User: The target is the regulator of nucleoside diphosphate kinase from Sphingobacteriaceae, or possibly one domain of it.

Target sequence: MKTEQLVITKKEYDLLLNHLKLSSRLSDFNKNKLHNELKTAKVVSKQDLPEDAIVIDALVTIRDVESKQEFTFHLVAPEQANMKLNKLSVLAPIGIALLGYTSGALVDWEMPNGVKKFEVVKVGQVAPEKNEVA

Starting nanobody: QVQLQESGGGLVQAGGSLRLSCAASGTIRNPFLMGWYRQAPGKERELVAGIIIFGMLYYADSVKSRFTISRDNAKNTVYLQMNSLKPEDTAVYYCAAQDSSIRPRTYWGQGTQVTVSS

Predicted complex (target, then binder):
């Protein structure tokens, strides 16, 4: 069911590839992981993405496997980052770690405070800012 | 109900140091950010330093390398060590805790005055 193969669009593929090539801050762990993920990634059109794929503008809930704490936040383009609104840049460590995964996935990534394992609990679309219905 | 209480502010000479503390009582579930904002007269409140999810750290460029944020989970307390203080660091410093949700709520302390004299 949940595989290591990323299923992503060209946009996300290019973003991850550029990050792999250009970032001086990737640990050896994350560099190797990202390299392997991109080597086997399946690049598809947006129409062929799973509905719960983590892409730019996704609303994500993840669970730290060790602490069992859950966190909900938006992954957004870097220029839209806003800590006050829980909007993290897709280029932040957690964003790079999660891009291309779907709900139910287990993801390992080395954060500044060590290697963390996350479960992707829920992925949604960004809701419009305007009120649709009360 | 979350309550945040700051301490450690005061008057200090330029080049000096202060350590701010923020004790949290009550429960905030899965905080997205615990940290410090500051507001100088006539300016907007700005995020100075934060501990965000998974222990990632944020520092504003103006305080990077001079300020260090840390947390003591046993005491549910967040600290801001402020070194090499400058007159432009003069502000009211607010502890903040922000929940992890799609419509986040931020809980604020009452603020502590930091004044750096030249």
């Amino acid at each position: 069911m949940k595989t290591e193969q990323l299923v992503i669009t060209k946009k996300e593929y290019d973003l991850l590839l550029n990050h792999l090539k250009l970032s001086s801050r990737l640990s050896d762990f994350n560099k190797n992981k990202l390299h392997n993920e991109l080597k086997t990634a399946k690049v598809v059109s947006k129409q062929d993405l799973p509905e719960d794929a983590i892409v730019i503008d996704a609303l994500v809930t993840i669970r730290d496997v060790e602490s069992k704490q859950e966190f909900t936040f938006h992954l957004v383009a870097p220029e839209q980052a806003n800590m006050k609104l829980n909007k993290l840049s897709v280029l932040a460590p957690i964003g790079i770690a999660l891009l291309g995964y779907t709900s139910g996935a287990l993801v390992d990534w080395e954060m500044p405070n060590g290697v963390k394992k996350f479960e992707v609990v829920k992925v949604g679309q960004v809701a419009p800012e305007k009120n649709e219905v009360a | 109900q979350v309550q945040l209480q700051e301490s450690g502010g005061g008057l200090v000479q330029a080049g000096g140091s202060l350590r701010l503390s923020c004790a949290a009582s009550g429960t905030i579930r899965n905080p997205f950010l615990m940290g410090w904002y500051r507001q100088a007269p006539g300016k907007e409140r700005e995020l100075v330093a934060g501990i965000i999810i998974f222990g990632m750290l944020y520092y504003a460029d103006s305080v990077k390398s001079r300020f260090t944020i840390s947390r003591d989970n046993a005491k549910n307390t967040v600290y801001l060590q402020m070194n090499s203080l400058k007159p432009e660091d003069t502000a009211v410093y607010y502890c903040a805790a922000q929940d992890s949700s799609i419509r986040p709520r931020t809980y604020w302390g009452q603020g502590t005055q930091v004044t750096v004299s030249s």

What is the site like?

Model: The target offers a hydrophobic patch around Phe71, Phe73, Ile94 and Phe118, bordered by Asp64 and Lys116, and a loop running from Met83 to Asn86. Numbering is sequential along each chain, not an antibody scheme. All structures and effects here come from a predictive model, so real binding may differ.

User: The first variant mutates the nanobody with F32L in CDR1 and F54L in CDR2. What happens?

Model: Phe32 rests against the target's Phe73, Met83, Asn86 and Leu88. Phe54 meets target Ile62, Asp64, Phe71, Ile94 and Phe118, and its backbone hydrogen-bonds to Asn113. Predicted binding is sharply reduced, with no reliable pose. Leucine may fill less space than either ring, but the two effects can't be separated.

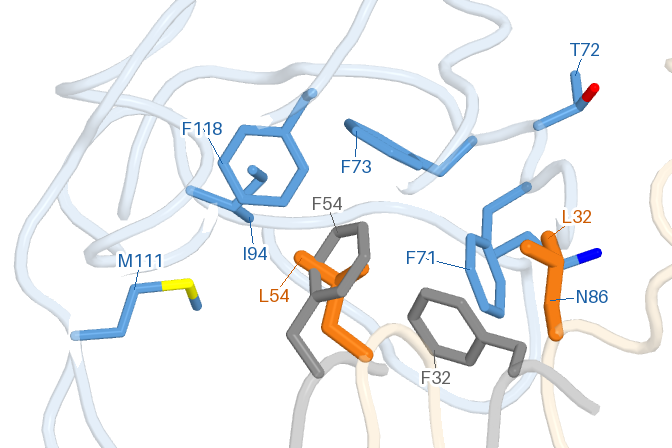
F32L and F54L near target Phe71, Phe73 and Ile94, with old side chains gray, new ones orange and target residues blue. Here and below, any dashes link polar atoms that lie close in one sampled model; the text goes by what most predictions agree on, which may be fewer bonds.

User: What about F32L with P104G in CDR3?

Model: Phe32 has the contacts just described, and Pro104 lies against target Leu85 and Asn86. Predicted binding is greatly reduced, and no clear placement emerges. Glycine may loosen CDR3, though F32L could account for the loss alone.

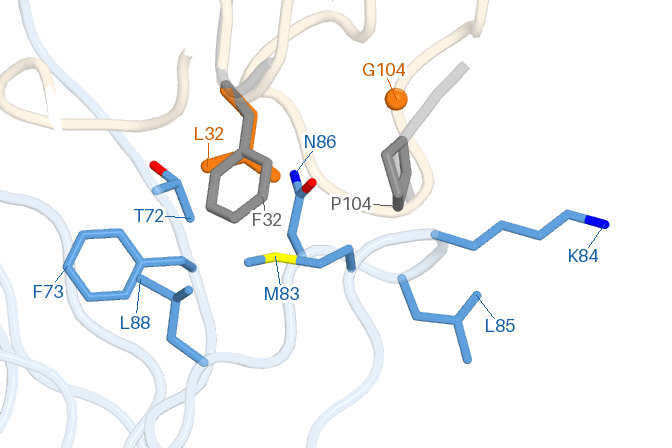
F32L and P104G, overlaid on the earlier pose, near target Phe73, Met83, Leu85 and Asn86.

User: And F54Y with I102N?

Model: Phe54 occupies the hydrophobic patch, while Ile102 in CDR3 touches target Leu59. The pair improves predicted binding and becomes the template, the design that further mutations build on. Tyr54 hydrogen-bonds to target Asp64, keeps Phe71, Ile94 and Phe118, and reaches Met111 and Lys116, although the Ile62 contact and Asn113 bond go. Asn102 still touches Leu59. A hydroxyl plausibly suits the patch's charged rim, but neither mutation is tested alone.

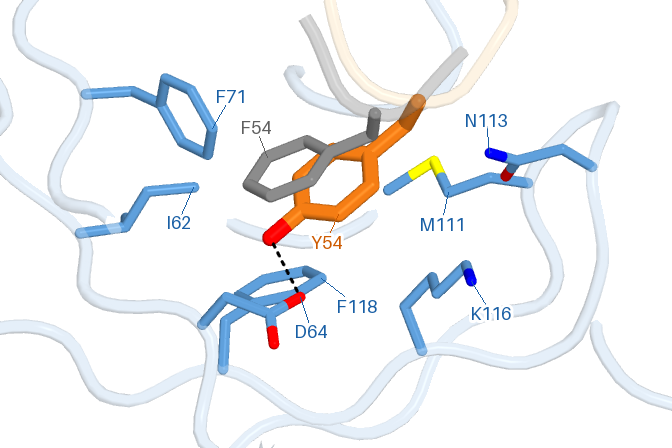
F54Y among target Asp64, Phe71, Met111, Lys116 and Phe118.

User: How do L33V and S100T fare?

Model: Leu33 in CDR1 grazes target Met83. Ser100 in CDR3 sits against target Phe71 and hydrogen-bonds to the backbone of Thr72. Predicted binding is much reduced, leaving the pose uncertain. Both new residues branch close to the backbone, which could crowd either spot.

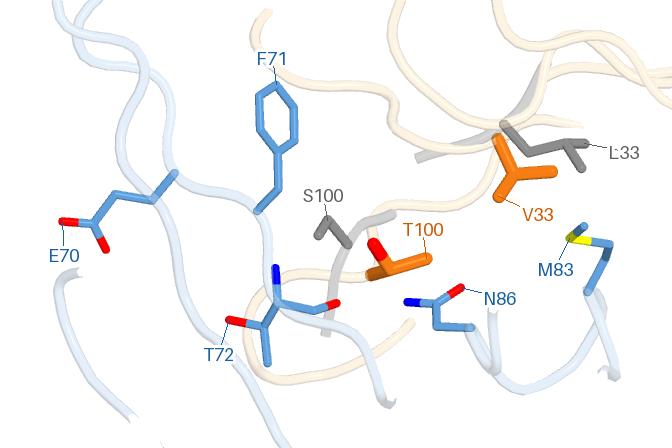
L33V and S100T, overlaid on the template's pose, near target Phe71, Thr72 and Met83.

User: What do S100R and S101I do?

Model: Ser100 adjoins target Phe71 and Thr72, and the backbone of Ser101 hydrogen-bonds to target Asn86. There is a large reduction in predicted binding, with no dependable pose. This stretch of CDR3 may run too close to the target for one or both larger side chains.

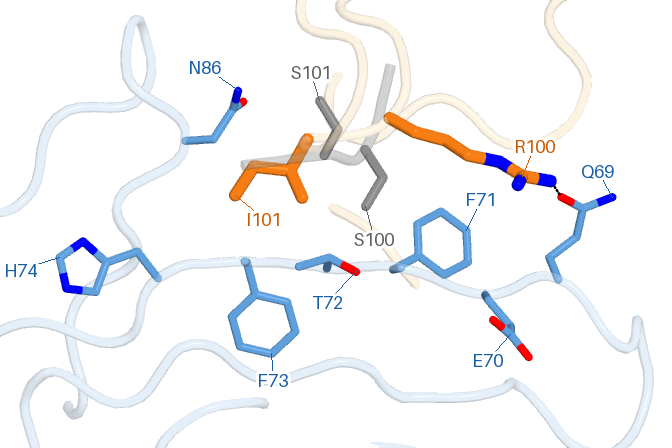
S100R and S101I near target Phe71, Thr72 and Asn86.

User: And S100I alone?

Model: This replaces the same serine beside target Phe71 and Thr72. By itself it strongly reduces predicted binding, and the nanobody has no clear position. Position 100 probably needs a small side chain to approach the target's strand, which also fits the threonine and arginine variants.

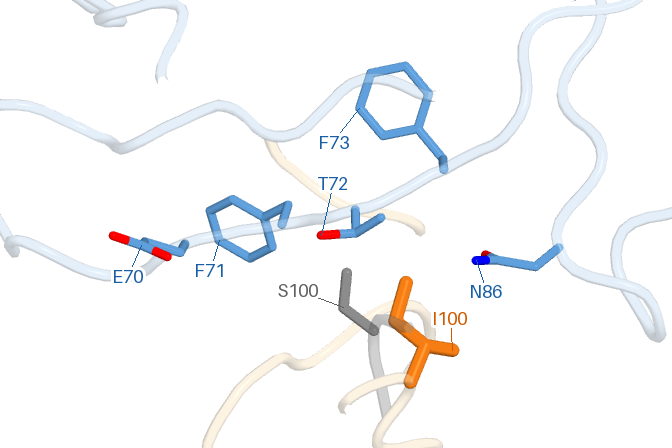
S100I beside target Phe71, Thr72 and Phe73.

User: What does N102E do?

Model: Asn102 leans on target Leu59. With glutamate, predicted binding is improved, and this variant takes over as the template. Glu102 touches the same leucine, so the contacts don't explain the gain.

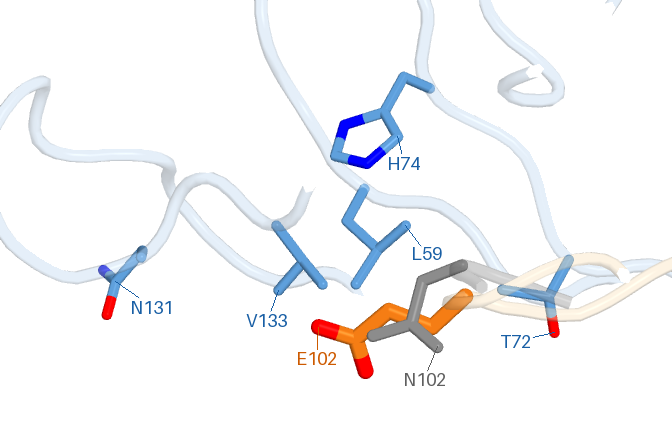
N102E near target Leu59, Thr72 and His74.

User: Next, F32Y with G55Y?

Model: In this template Phe32 contacts target Met83, Asn86 and Leu88, while Gly55 in CDR2 only brushes Pro112 and Asn113. Predicted binding is heavily reduced, without a trustworthy pose. The added hydroxyl at 32 might not fit, or a ring at 55 might obstruct the target's loop.

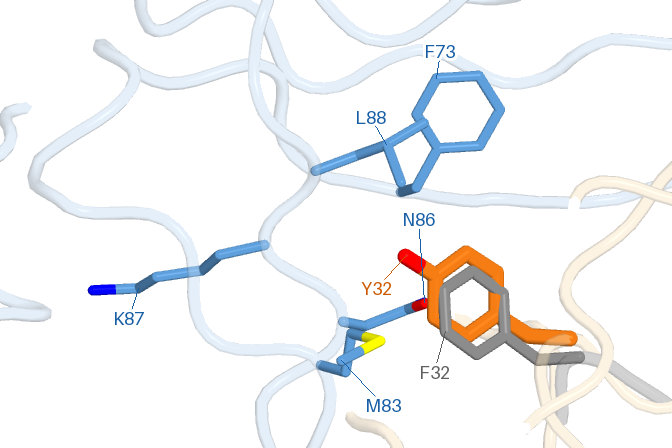
F32Y near target Phe73, Met83, Asn86 and Leu88.

User: What about I52D?

Model: Ile52 in CDR2 presses against target Met83. This single mutation greatly reduces predicted binding, and no pose is well defined. Aspartate likely removes a hydrophobic contact and puts a charge where shedding water is costly.

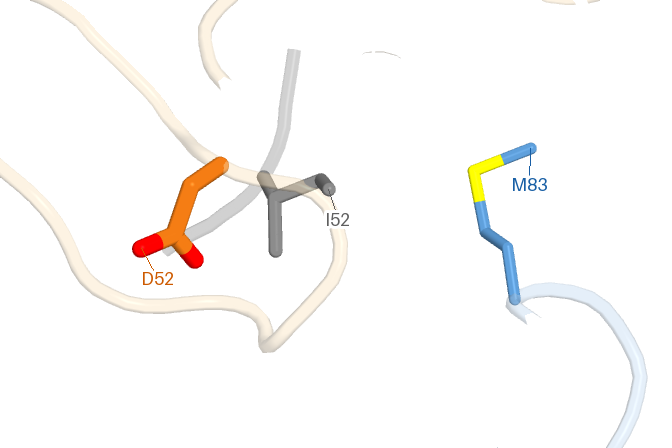
I52D beside target Met83.

User: And F32A with E102G?

Model: Phe32 covers target Met83, Asn86 and Leu88, and Glu102 meets Leu59. Again predicted binding is much reduced and the placement is unresolved. Both mutations strip away contacting side chains. Every variant replacing Phe32 fares badly, suggesting the ring matters, though each carries a second mutation.

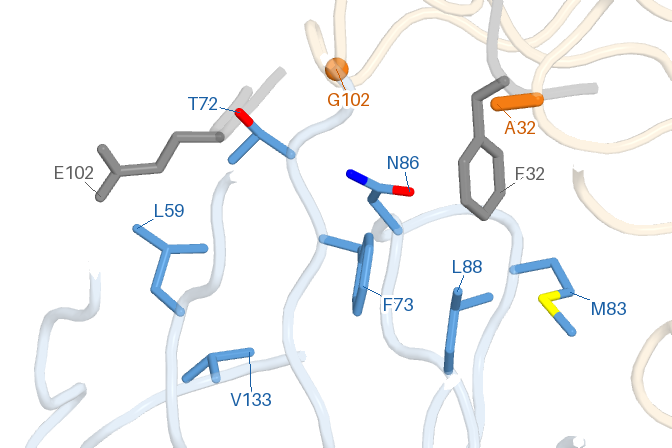
F32A and E102G near target Leu59, Met83, Asn86 and Leu88.

User: How about L33M with D99K?

Model: Leu33 now rests on target Met83, and the backbone of Asp99 in CDR3 hydrogen-bonds to target Asn86. Predicted binding is reduced, so the template stays. Met33 keeps the Met83 contact, but Lys99 hardly reaches Asn86. The nanobody's Ile53 also loses target Phe73, its Tyr58 loses Met83, and its Gln98 loses a bond to the Lys84 backbone. The charge reversal may unsettle CDR3, though Met33 could contribute.

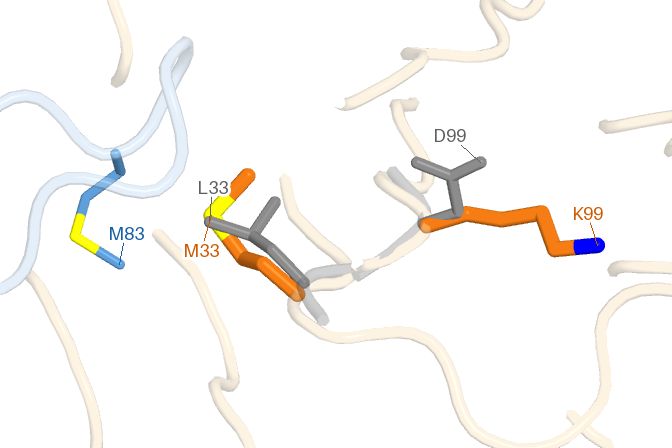
L33M and D99K with target Met83.

User: What happens with G55D and S101T?

Model: Gly55 skims target Pro112 and Asn113, and Ser101 bonds through its backbone to target Asn86. Together the mutations improve predicted binding, and both enter the template. Asp55 settles against Asn113, Thr101 preserves the Asn86 bond, and the nanobody's Ile52 gains contact with target Leu88. A closer fit may be the reason, but the credit can't be divided.

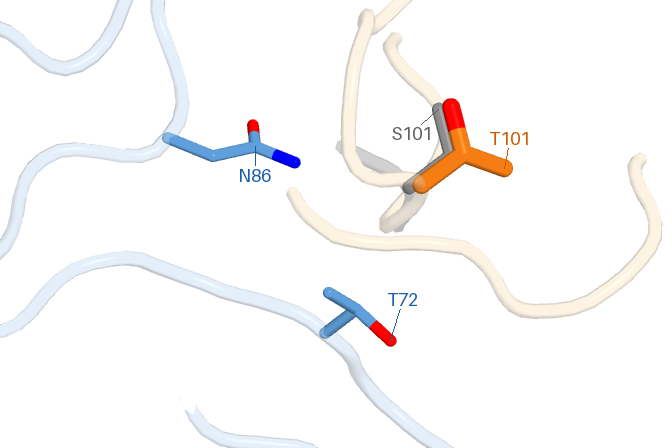
S101T near target Thr72 and Asn86.

User: And N30K with E102Y?

Model: Asn30 in CDR1 lies against target Glu70, and Glu102 against Leu59. The result is greatly reduced predicted binding. Lys30 only grazes target Gln69 and Glu70, despite its complementary charge, while Tyr102 retains Leu59. The nanobody's Phe32 loses target Met83, and its Thr101 loses the Asn86 bond. Either longer side chain may disturb the fit against that target loop.

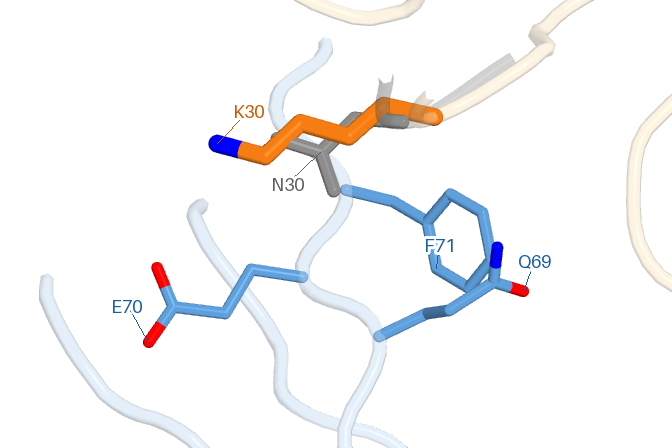
N30K near target Gln69, Glu70 and Phe71.

User: What about R103T with P104T?

Model: Arg103 in CDR3 has no consistent target contact, whereas Pro104 touches target Leu85 and Asn86. Predicted binding is sharply reduced, with no credible pose. As in the P104G variant, losing proline's rigidity could matter, but neither variant isolates it.

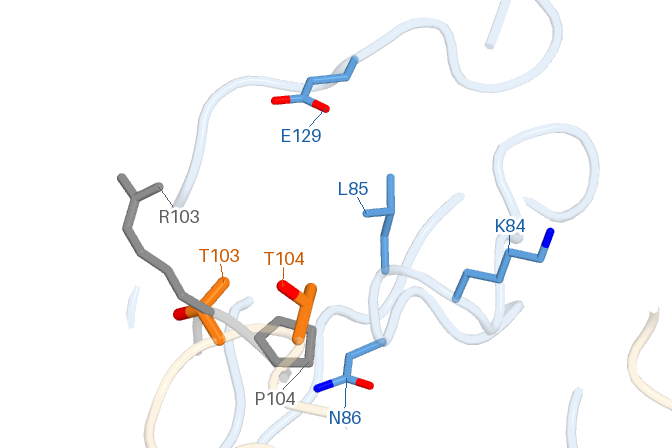
R103T and P104T near target Lys84, Leu85 and Asn86.

User: How do I53K and S100T fare?

Model: Ile53 in CDR2 nestles against target Phe71 and Phe73. Ser100 touches Phe71 and forms a backbone-to-backbone hydrogen bond with Thr72. Predicted binding is strongly reduced, and the pose becomes unreliable. Lysine brings charge to a hydrophobic surface and threonine adds bulk at a seemingly tight spot, so either could be responsible.

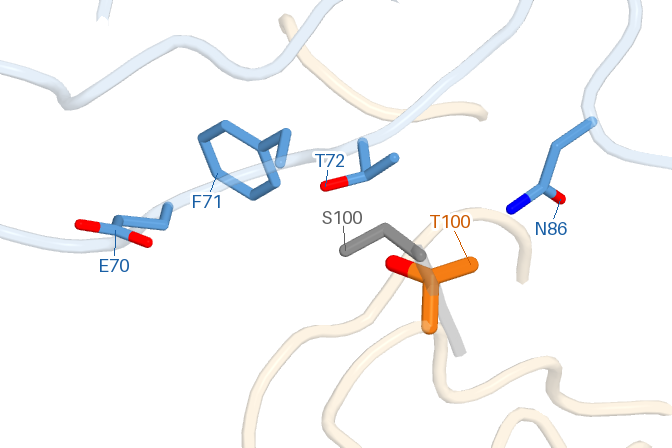
S100T, overlaid on the template's pose, near target Phe71 and Thr72.

User: And I53L?

Model: This changes the isoleucine against target Phe71 and Phe73 to its isomer. Predicted binding is greatly reduced. Leu53 still touches both rings, but the pose shifts: the nanobody's Leu33, Ile52 and Tyr54 lose target Met83, Leu88 and Ile94, respectively. Side-chain shape seems to matter here as well as hydrophobicity.

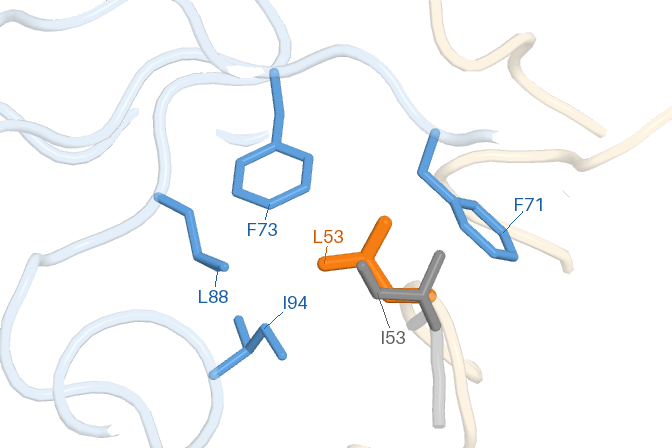
I53L among target Phe71, Phe73, Leu88 and Ile94.

User: Which design is best overall?

Model: The last template, carrying F54Y, G55D, S101T and I102E, the latter by way of asparagine. Its predicted binding is greatly improved over the start, though the modelled interface is only moderately certain.

Final sequence: QVQLQESGGGLVQAGGSLRLSCAASGTIRNPFLMGWYRQAPGKERELVAGIIIYDMLYYADSVKSRFTISRDNAKNTVYLQMNSLKPEDTAVYYCAAQDSTERPRTYWGQGTQVTVSS

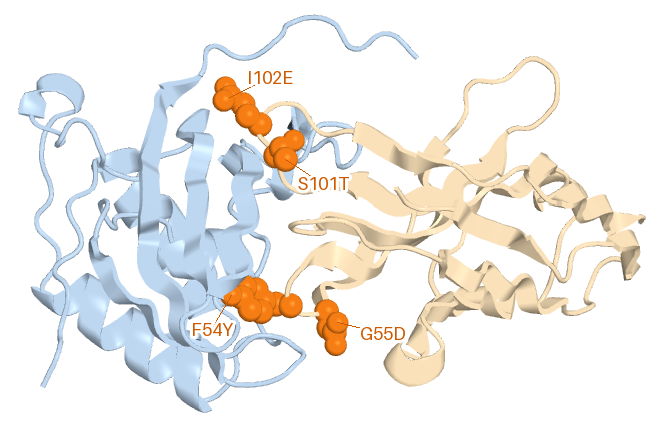
The final complex, with the target pale blue, the nanobody pale orange and side chains that differ from the start as orange spheres.

User: So what does this target want from a binder?

Model: The predictions favor a closely fitted hydrophobic core with polar edges. On the nanobody, that means Ile53 against target Phe71 and Phe73, Ile52 and probably Phe32 against Met83 and Leu88, and Met56 against Pro93, Ile94 and Pro112. Tyr54 fills the hydrophobic patch while bonding to target Asp64, and Asp55 fits beside Asn113.

In CDR3, they favor a small serine at 100 next to the target's Thr72 backbone, and glutamate over asparagine at 102. The nanobody's Gln98 and the backbones of Asp99 and Thr101 hydrogen-bond to target Asn86, with Pro104 alongside.

The clearest things to avoid are aspartate at 52, leucine at 53 and bulk at 100. Replacing Phe32 or Pro104, or putting lysine at 30, 53 or 99, is also disfavored, though that evidence comes only from paired mutations.